Researcher: The target is a THUMP-like domain-containing protein from Actinomycetes, possibly just one domain of it, and the binder is a nanobody.

Target sequence: MAQREARLPWARRFVVTEAMPFNVKRLRAALRDRGVGRLTVKKRGVSIEPDQLRRQLRLKGDASATCVLTRAGSTQVALLVSGP

Starting nanobody: QVQLVESGGGLVQTGGSLRLSCAASGRTNGDLSIGWFRQAPGKEREFVSSISLGSGRTFYANSVKGRFTISRDNAKNTVYLQMNSLKAEDTAVYYCAALAPYDDDEEGTTVRFYWGQGTQVTVSS

In silico complex, binder last:
């Protein structure tokens, strides 16, 4: 059963634009396709180290993006998100 | 709220095919990714395939690449999983999942998945 959460008036909303199973090569490709050179990494429920991930991604570009690393069942997933 | 209804499961022989459907309804606040997960007896729920509703980008677990195809029909708000060359190890309850928009507040990042009820797929010899 999906868990419902009330929205707090002071919380900033983010929209998930892409979700994928976590894989450095796939994530790099998706970010480079978007021209992303600066990546903010947030995480919940995973032990992936953000600074190490950014070094592995070797991003090029002028755009910025936010990635959320989390877990769905037994699978680590990467979410590309955009702000309000 | 997003509501997800799976259909299309059943009993099929090895080598056979099934097509699963996931009908999504309700309000969304942005582009949702919809995916399929499955859970075999005694195992954790695992990723099978996903499609981004905005970009159309698709992803597959290695165990199903070349045999399963995910697609969508935006007019019907429906995502399909075509399962070909089915094997006994594909036997599982298949769940449709969607990501809700999430909020980042002072207490941290909240990520929530909507899940369907599941549809049983049984592959027999």
């Amino acid at each position: 059963m999906a868990q419902r959460e009330a929205r707090l008036p002071w919380a900033r909303r983010f929209v998930v634009t892409e979700a994928m199973p976590f894989n450095v090569k796939r994530l790099r490709a998706a970010l480079r396709d978007r021209g992303v050179g600066r990546l903010t990494v947030k995480k919940r429920g995973v032990s992936i180290e953000p600074d190490q991930l950014r070094r592995q991604l070797r991003l090029k570009g002028d755009a910025s993006a936010t990635c959320v690393l989390t877990r769905a069942g037994s699978t680590q997933v990467a979410l590309l998100v955009s702000g309000p | 709220q997003v509501q997800l209804v799976e259909s299309g499961g059943g009993l099929v022989q090895t080598g056979g095919s099934l097509r699963l459907s996931c009908a999504a309804s309700g309000r969304t606040n942005g582009d949702l990714s919809i995916g399929w997960f499955r859970q075999a007896p005694g195992k954790e729920r695992e990723f099978v395939s996903s499609i981004s509703l905005g970009s159309g980008r698709t992803f597959y677990a290695n165990s199903v690449k070349g045999r399963f195809t995910i697609s969508r029909d935006n007019a019907k708000n429906t995502v399909y999983l075509q399962m070909n060359s089915l094997k006994a190890e594909d036997t599982a309850v298949y769940y449709c999942a969607a990501l809700a928009p999430y909020d980042d507040d002072e207490e941290g990042t909240t990520v929530r998945f909507y899940w369907g009820q599941g549809t049983q797929v049984t592959v027999s010899s």

Where is the site?

Modeller: It covers several strands, neighbouring loops and part of a helix. Numbering is sequential along each chain, not by an antibody scheme. Every structure and binding effect here is a model prediction and shouldn't be taken as an experimental result.

Researcher: Take S to A at position 33, in CDR1. The starting nanobody has no reliable pose, so the serine's contacts are unknown. Is this variant predicted to be an improvement?

Modeller: Yes, an improvement, and it becomes the parent. A33 rests against the target's V16, whose hydrophobic side chain probably suits a methyl better than a hydroxyl.

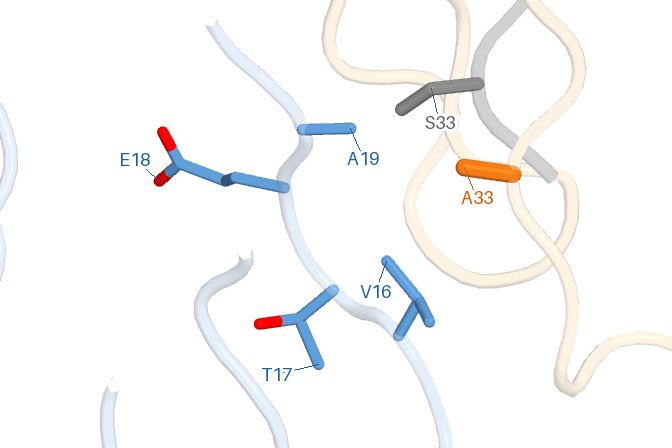
S to A at position 33 near the target's V16 to A19, with the old side chain gray, the new one orange and target residues blue. Only one of the repeated predictions is pictured each time, with dashes for its possible hydrogen bonds; only those that persist from model to model count as bonds in the text.

Researcher: N29 in CDR1 has no stable contact, while F59 in CDR2 lies against the target's E18, A19, M20 and R26. With N to D at position 29 and F to Y at position 59, should we expect the binder to improve?

Modeller: Yes, improvement is expected, and both carry forward. D29 forms a salt bridge with the target's R13, and Y59 hydrogen-bonds to E18 while keeping the other ring contacts. Either substitution, or both, could be responsible.

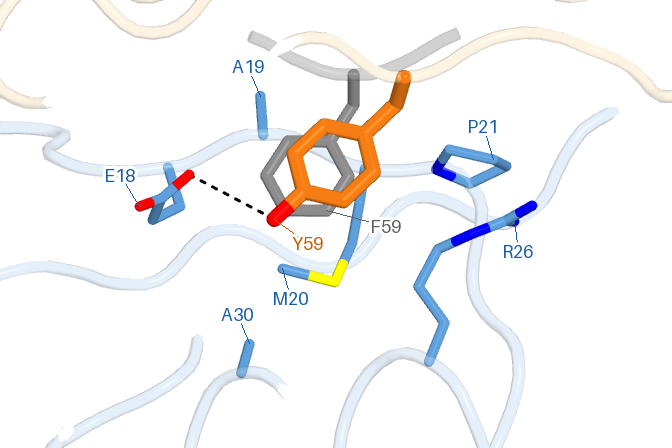
F to Y at position 59, with the target's E18 to P21, R26 and A30.

Researcher: A100 in CDR3 only grazes the target's R13. Does predicted binding get worse or better with A to L at position 100?

Modeller: Worse, most likely. Leucine merely brushes the target's V16. Despite a few gains elsewhere, D29 loses its salt bridge and P101 leaves the target's V68 and L79, suggesting that the extra bulk shifts the loops.

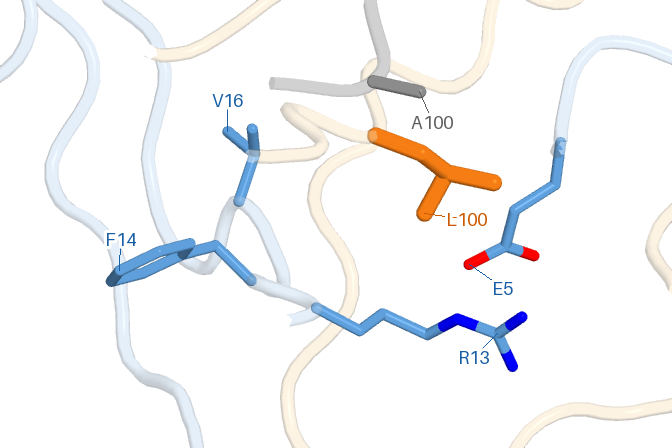
A to L at position 100, with the target's E5, R13, F14 and V16.

Researcher: R57 in CDR2 forms a salt bridge with the target's E18 but is also near its positive R34. Would the modelled binding be better or worse after R to L at position 57?

Modeller: Worse, apparently. Leucine still touches E18 but cannot pair with its charge. The salt bridge seems to outweigh any repulsion from R34.

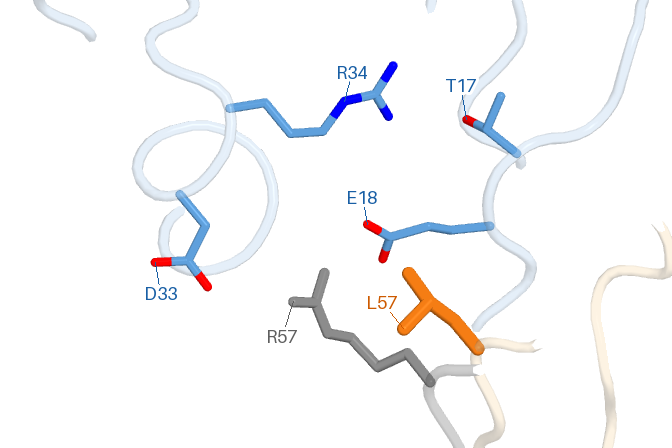
R to L at position 57, with the target's T17, E18, D33 and R34.

Researcher: D104 in CDR3 has no lasting contact with the target. Is D to T at position 104 predicted to beat the parent?

Modeller: No, it's a step backward. Threonine makes no stable contact either. L99 gains the target's V16, but P101 loses V68 and L79, and E107 loses a backbone hydrogen bond to the target's R44. The aspartate may help shape the loop.

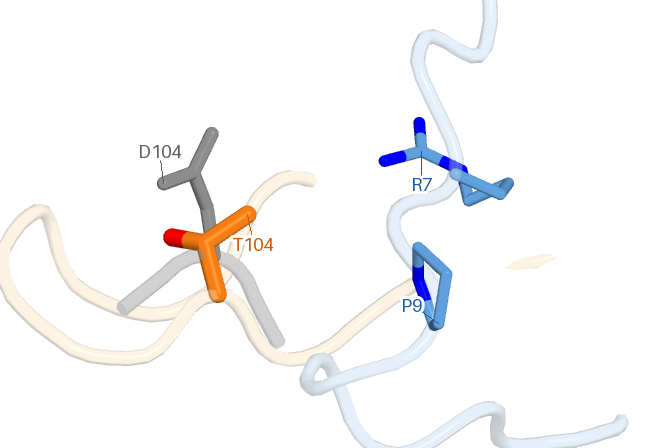
D to T at position 104, with the target's R7 and P9.

Researcher: L99 in CDR3 sits against the target's L79. Should we expect improvement from L to D at position 99?

Modeller: No, expect a steep decline. The variant has no dependable pose, plausibly because burying a charge against a hydrophobic surface is costly.

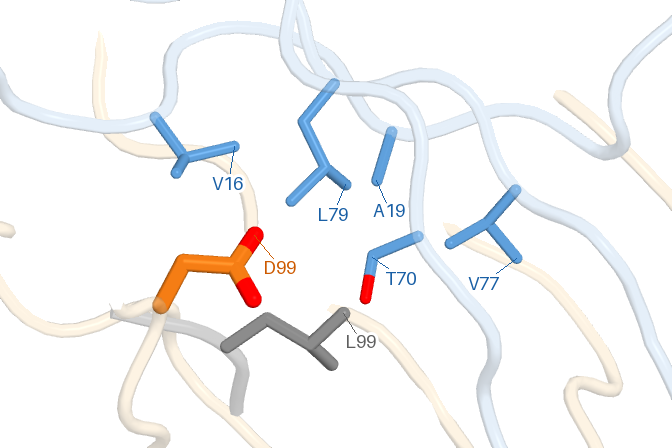
L to D at position 99, with the target's V16, A19, T70, V77 and L79.

Researcher: S55 in CDR2 hydrogen-bonds to the target's E18. Which way does predicted binding go with S to E at position 55?

Modeller: Most likely it gets worse. Glutamate finds no steady partner, S52 loses its hydrogen bond to the target's T17 backbone, and the D29 salt bridge goes. The longer side chain may fit poorly and be repelled by E18.

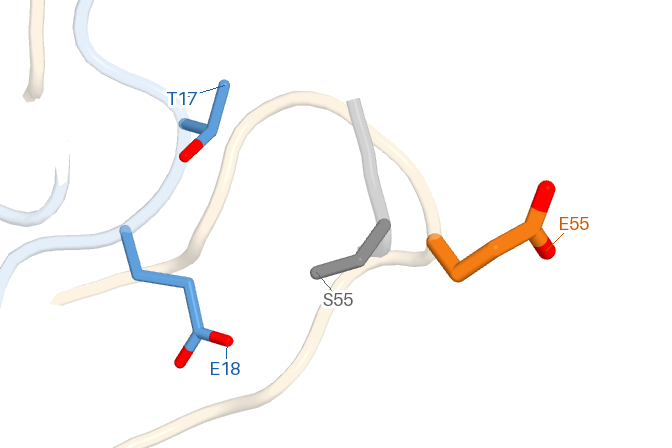
S to E at position 55, with the target's T17 and E18.

Researcher: In the parent, A33 lightly touches the target's V16 and A19. Would it bind better or worse after A to R at position 33?

Modeller: Far worse, by prediction, and no reliable pose emerges. Since alanine also beats serine, this spot seems to favor something small and nonpolar.

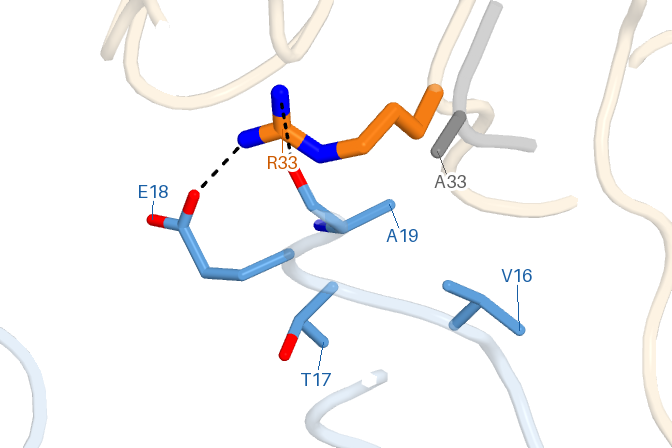
A to R at position 33, with the target's V16 to A19.

Researcher: F113 in CDR3 leans on the target's A72. Is F to Q at position 113 a predicted improvement?

Modeller: Yes, and it's the new parent. Glutamine keeps the A72 contact and hydrogen-bonds to the target's R71 backbone, which a phenyl ring cannot do. That probably helps, as may new framework contacts from N62 to the target's R26 and from W115 to A72.

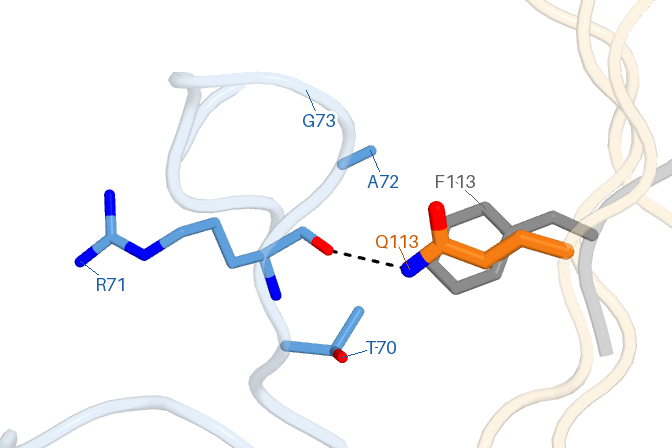
F to Q at position 113, with the target's T70 to G73.

Researcher: D31 in CDR1 forms a salt bridge with the target's R13 and touches V15. If we introduce D to S at position 31, should the binder improve?

Modeller: Yes, improvement is expected, and the serine is kept. It touches R13 without the salt bridge, while G30 and G54 gain backbone hydrogen bonds to the target's V16, and S52 meets E18. The smaller residue may let both loops settle against that strand.

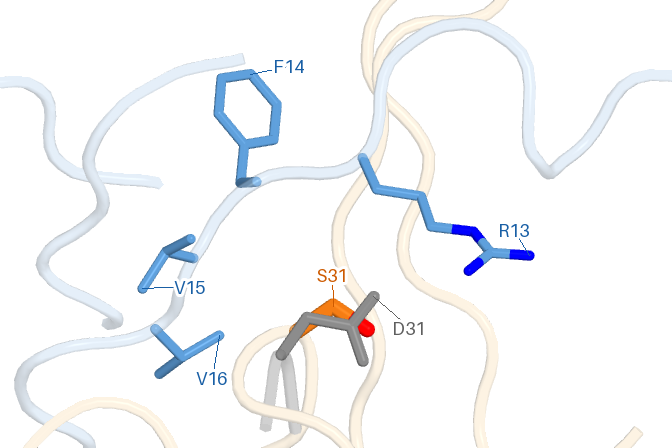
D to S at position 31, with the target's R13 to V16.

Researcher: Y102 in CDR3 just skims the target's R12, R13 and F14. Is predicted binding worse or better with Y to H at position 102?

Modeller: Much worse, most likely. Histidine holds no stable contact, S50 leaves the target's A19 and P101 leaves V68. Those losses don't readily explain so large a drop, though tyrosine may support the loop's shape.

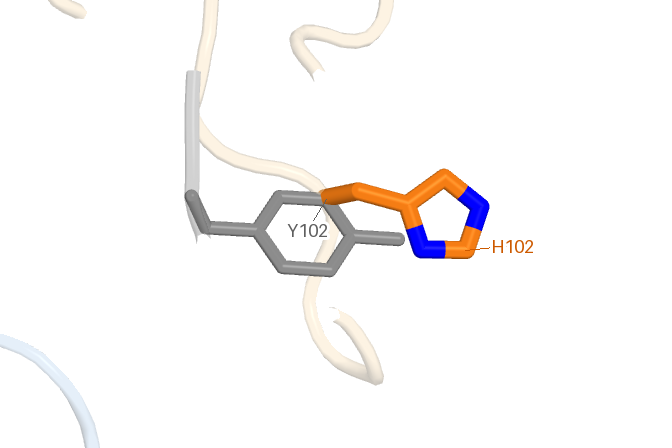
Y to H at position 102, with the old binder overlaid on the new pose and no target residue near enough to draw.

Researcher: L99 now contacts the target's A72 and L79, and Q113 touches A72 and bonds to the R71 backbone. How would binding fare with L to I at position 99 and Q to F at position 113?

Modeller: The prediction is worse. I99 retains only L79, and F113 touches T70 and A72 without the hydrogen bond. S50 and S52 also lose strand contacts, despite new polar pairs elsewhere. Phenylalanine has already fared worse than glutamine here, so isoleucine may not be to blame.

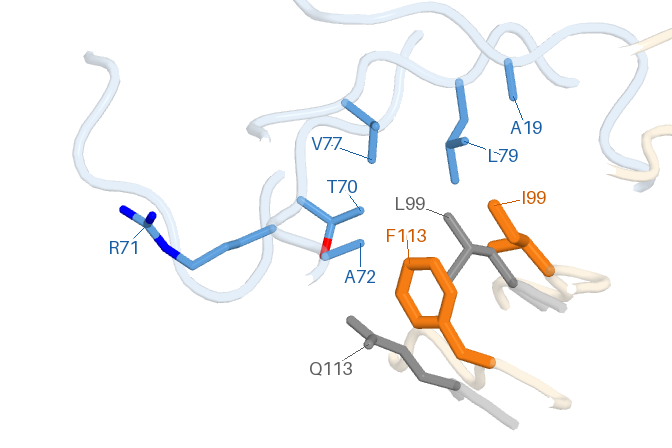
L to I at position 99 and Q to F at position 113, with the target's A19, T70 to A72, V77 and L79.

Researcher: P101 in CDR3 makes a backbone hydrogen bond with the target's F14 and nestles against F14, V16, V68 and L79. Is P to V at position 101 predicted to improve on the parent?

Modeller: No, it's roughly equal, so proline stays. Valine keeps the bond and the F14 and V16 contacts, trading V68 and L79 for V81. Other contacts shift both ways. Either compact hydrophobic residue seems to suit this patch.

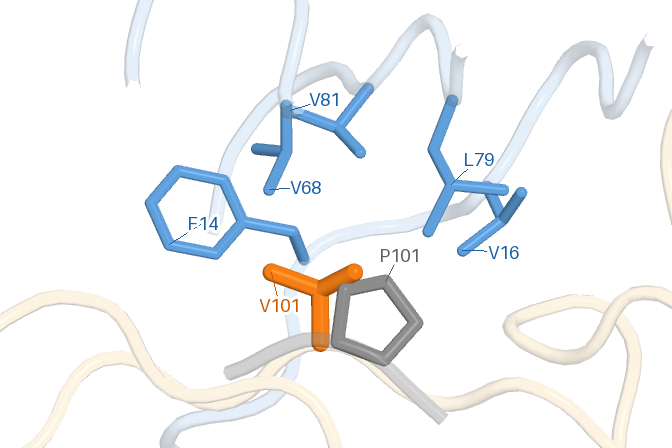
P to V at position 101, with the target's F14, V16, V68, L79 and V81.

Researcher: T110 in CDR3 hardly reaches the target's R44. Should we expect a gain from T to Q at position 110?

Modeller: No, expect no meaningful change, and the parent stands. Glutamine hydrogen-bonds to that arginine, but T109 loses its own bond to it, and Y60 and N62 lose theirs to the target's R26. These changes may cancel out.

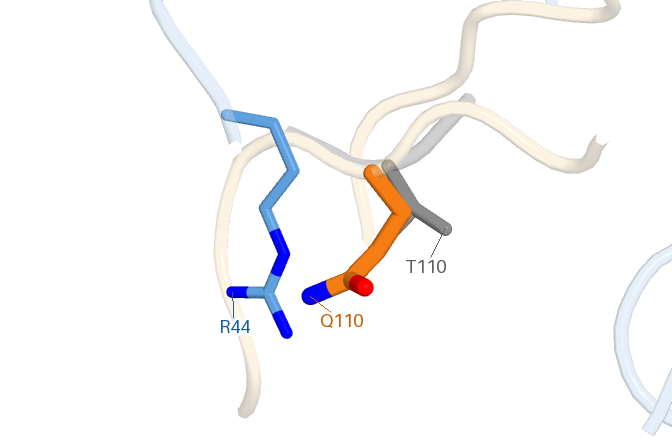
T to Q at position 110, with the target's R44.

Researcher: D103 in CDR3 forms salt bridges with the target's R12 and K42, bonds to the R12 backbone and touches F14. P101 still occupies its hydrophobic patch. Is predicted binding worse or better with P to V at position 101 plus D to E at position 103?

Modeller: Most likely neither, so neither is kept. V101 holds proline's contacts except L79. E103 retains the backbone bond and the K42 bridge but loses the R12 bridge and F14. New contacts from the binder's L32 and A33 may offset the losses.

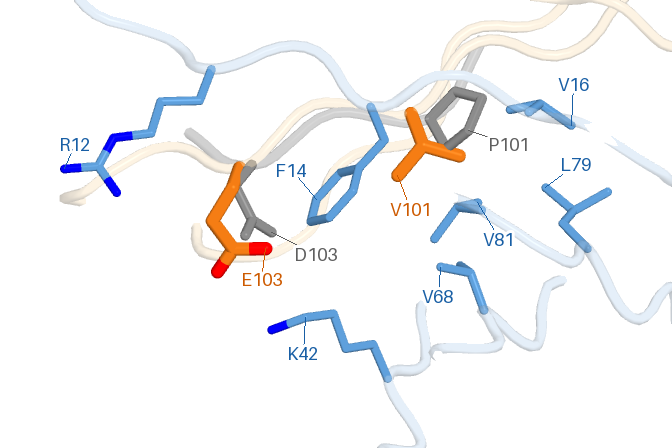
P to V at position 101 and D to E at position 103, with the target's R12, F14, V16, K42, V68, L79 and V81.

Researcher: S55 now touches the target's T17 and bonds to its backbone, while Q113 still engages R71 and A72. Would the binder do better or worse with S to V at position 55 and Q to F at position 113?

Modeller: Worse, according to the prediction. V55 touches T17, and F113 touches T70 and A72, but both hydrogen bonds vanish, as does G54's bond to the target's V16. Those losses probably matter, though valine's share can't be separated.

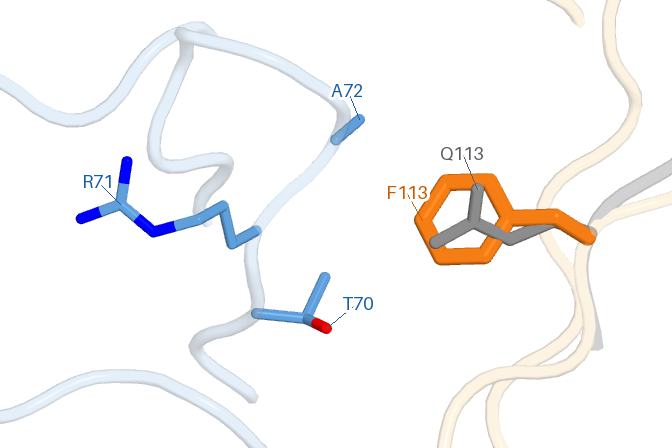
Q to F at position 113, with the target's T70, R71 and A72.

Researcher: Which design is best overall?

Modeller: The one carrying D29, S31, A33, Y59 and Q113. It has a confidently modelled interface and is predicted to bind far better than the start.

Final nanobody: QVQLVESGGGLVQTGGSLRLSCAASGRTDGSLAIGWFRQAPGKEREFVSSISLGSGRTYYANSVKGRFTISRDNAKNTVYLQMNSLKAEDTAVYYCAALAPYDDDEEGTTVRQYWGQGTQVTVSS

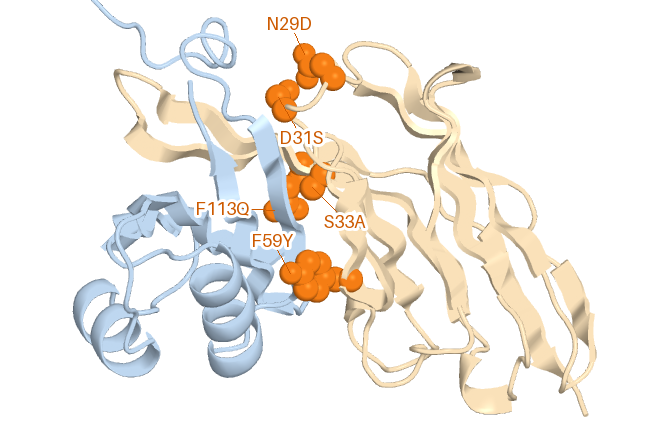
The whole final complex, with the target pale blue, the binder pale orange and side chains differing from the start as orange spheres.

Researcher: What does this target want from a binder?

Modeller: The predictions favor small residues along the target's V16 to A19 strand: alanine at binder position 33 and serines at 31 and 55, with G30 and G54 bonding backbone to backbone. They favor hydrophobic side chains over the patch around the target's F14, V16 and L79, with leucine at 99 and proline or valine at 101.

Around that core, the favored design supplies polar partners: D29 for the target's R13, R57 and Y59 for E18, an acid at 103 for K42, and Q113 for the R71 backbone.

The predictions argue against arginine at 33, aspartate at 99, glutamate at 55 and extra bulk at 100. They also favor leaving Y102 and D104 in place, even though these make little or no direct contact.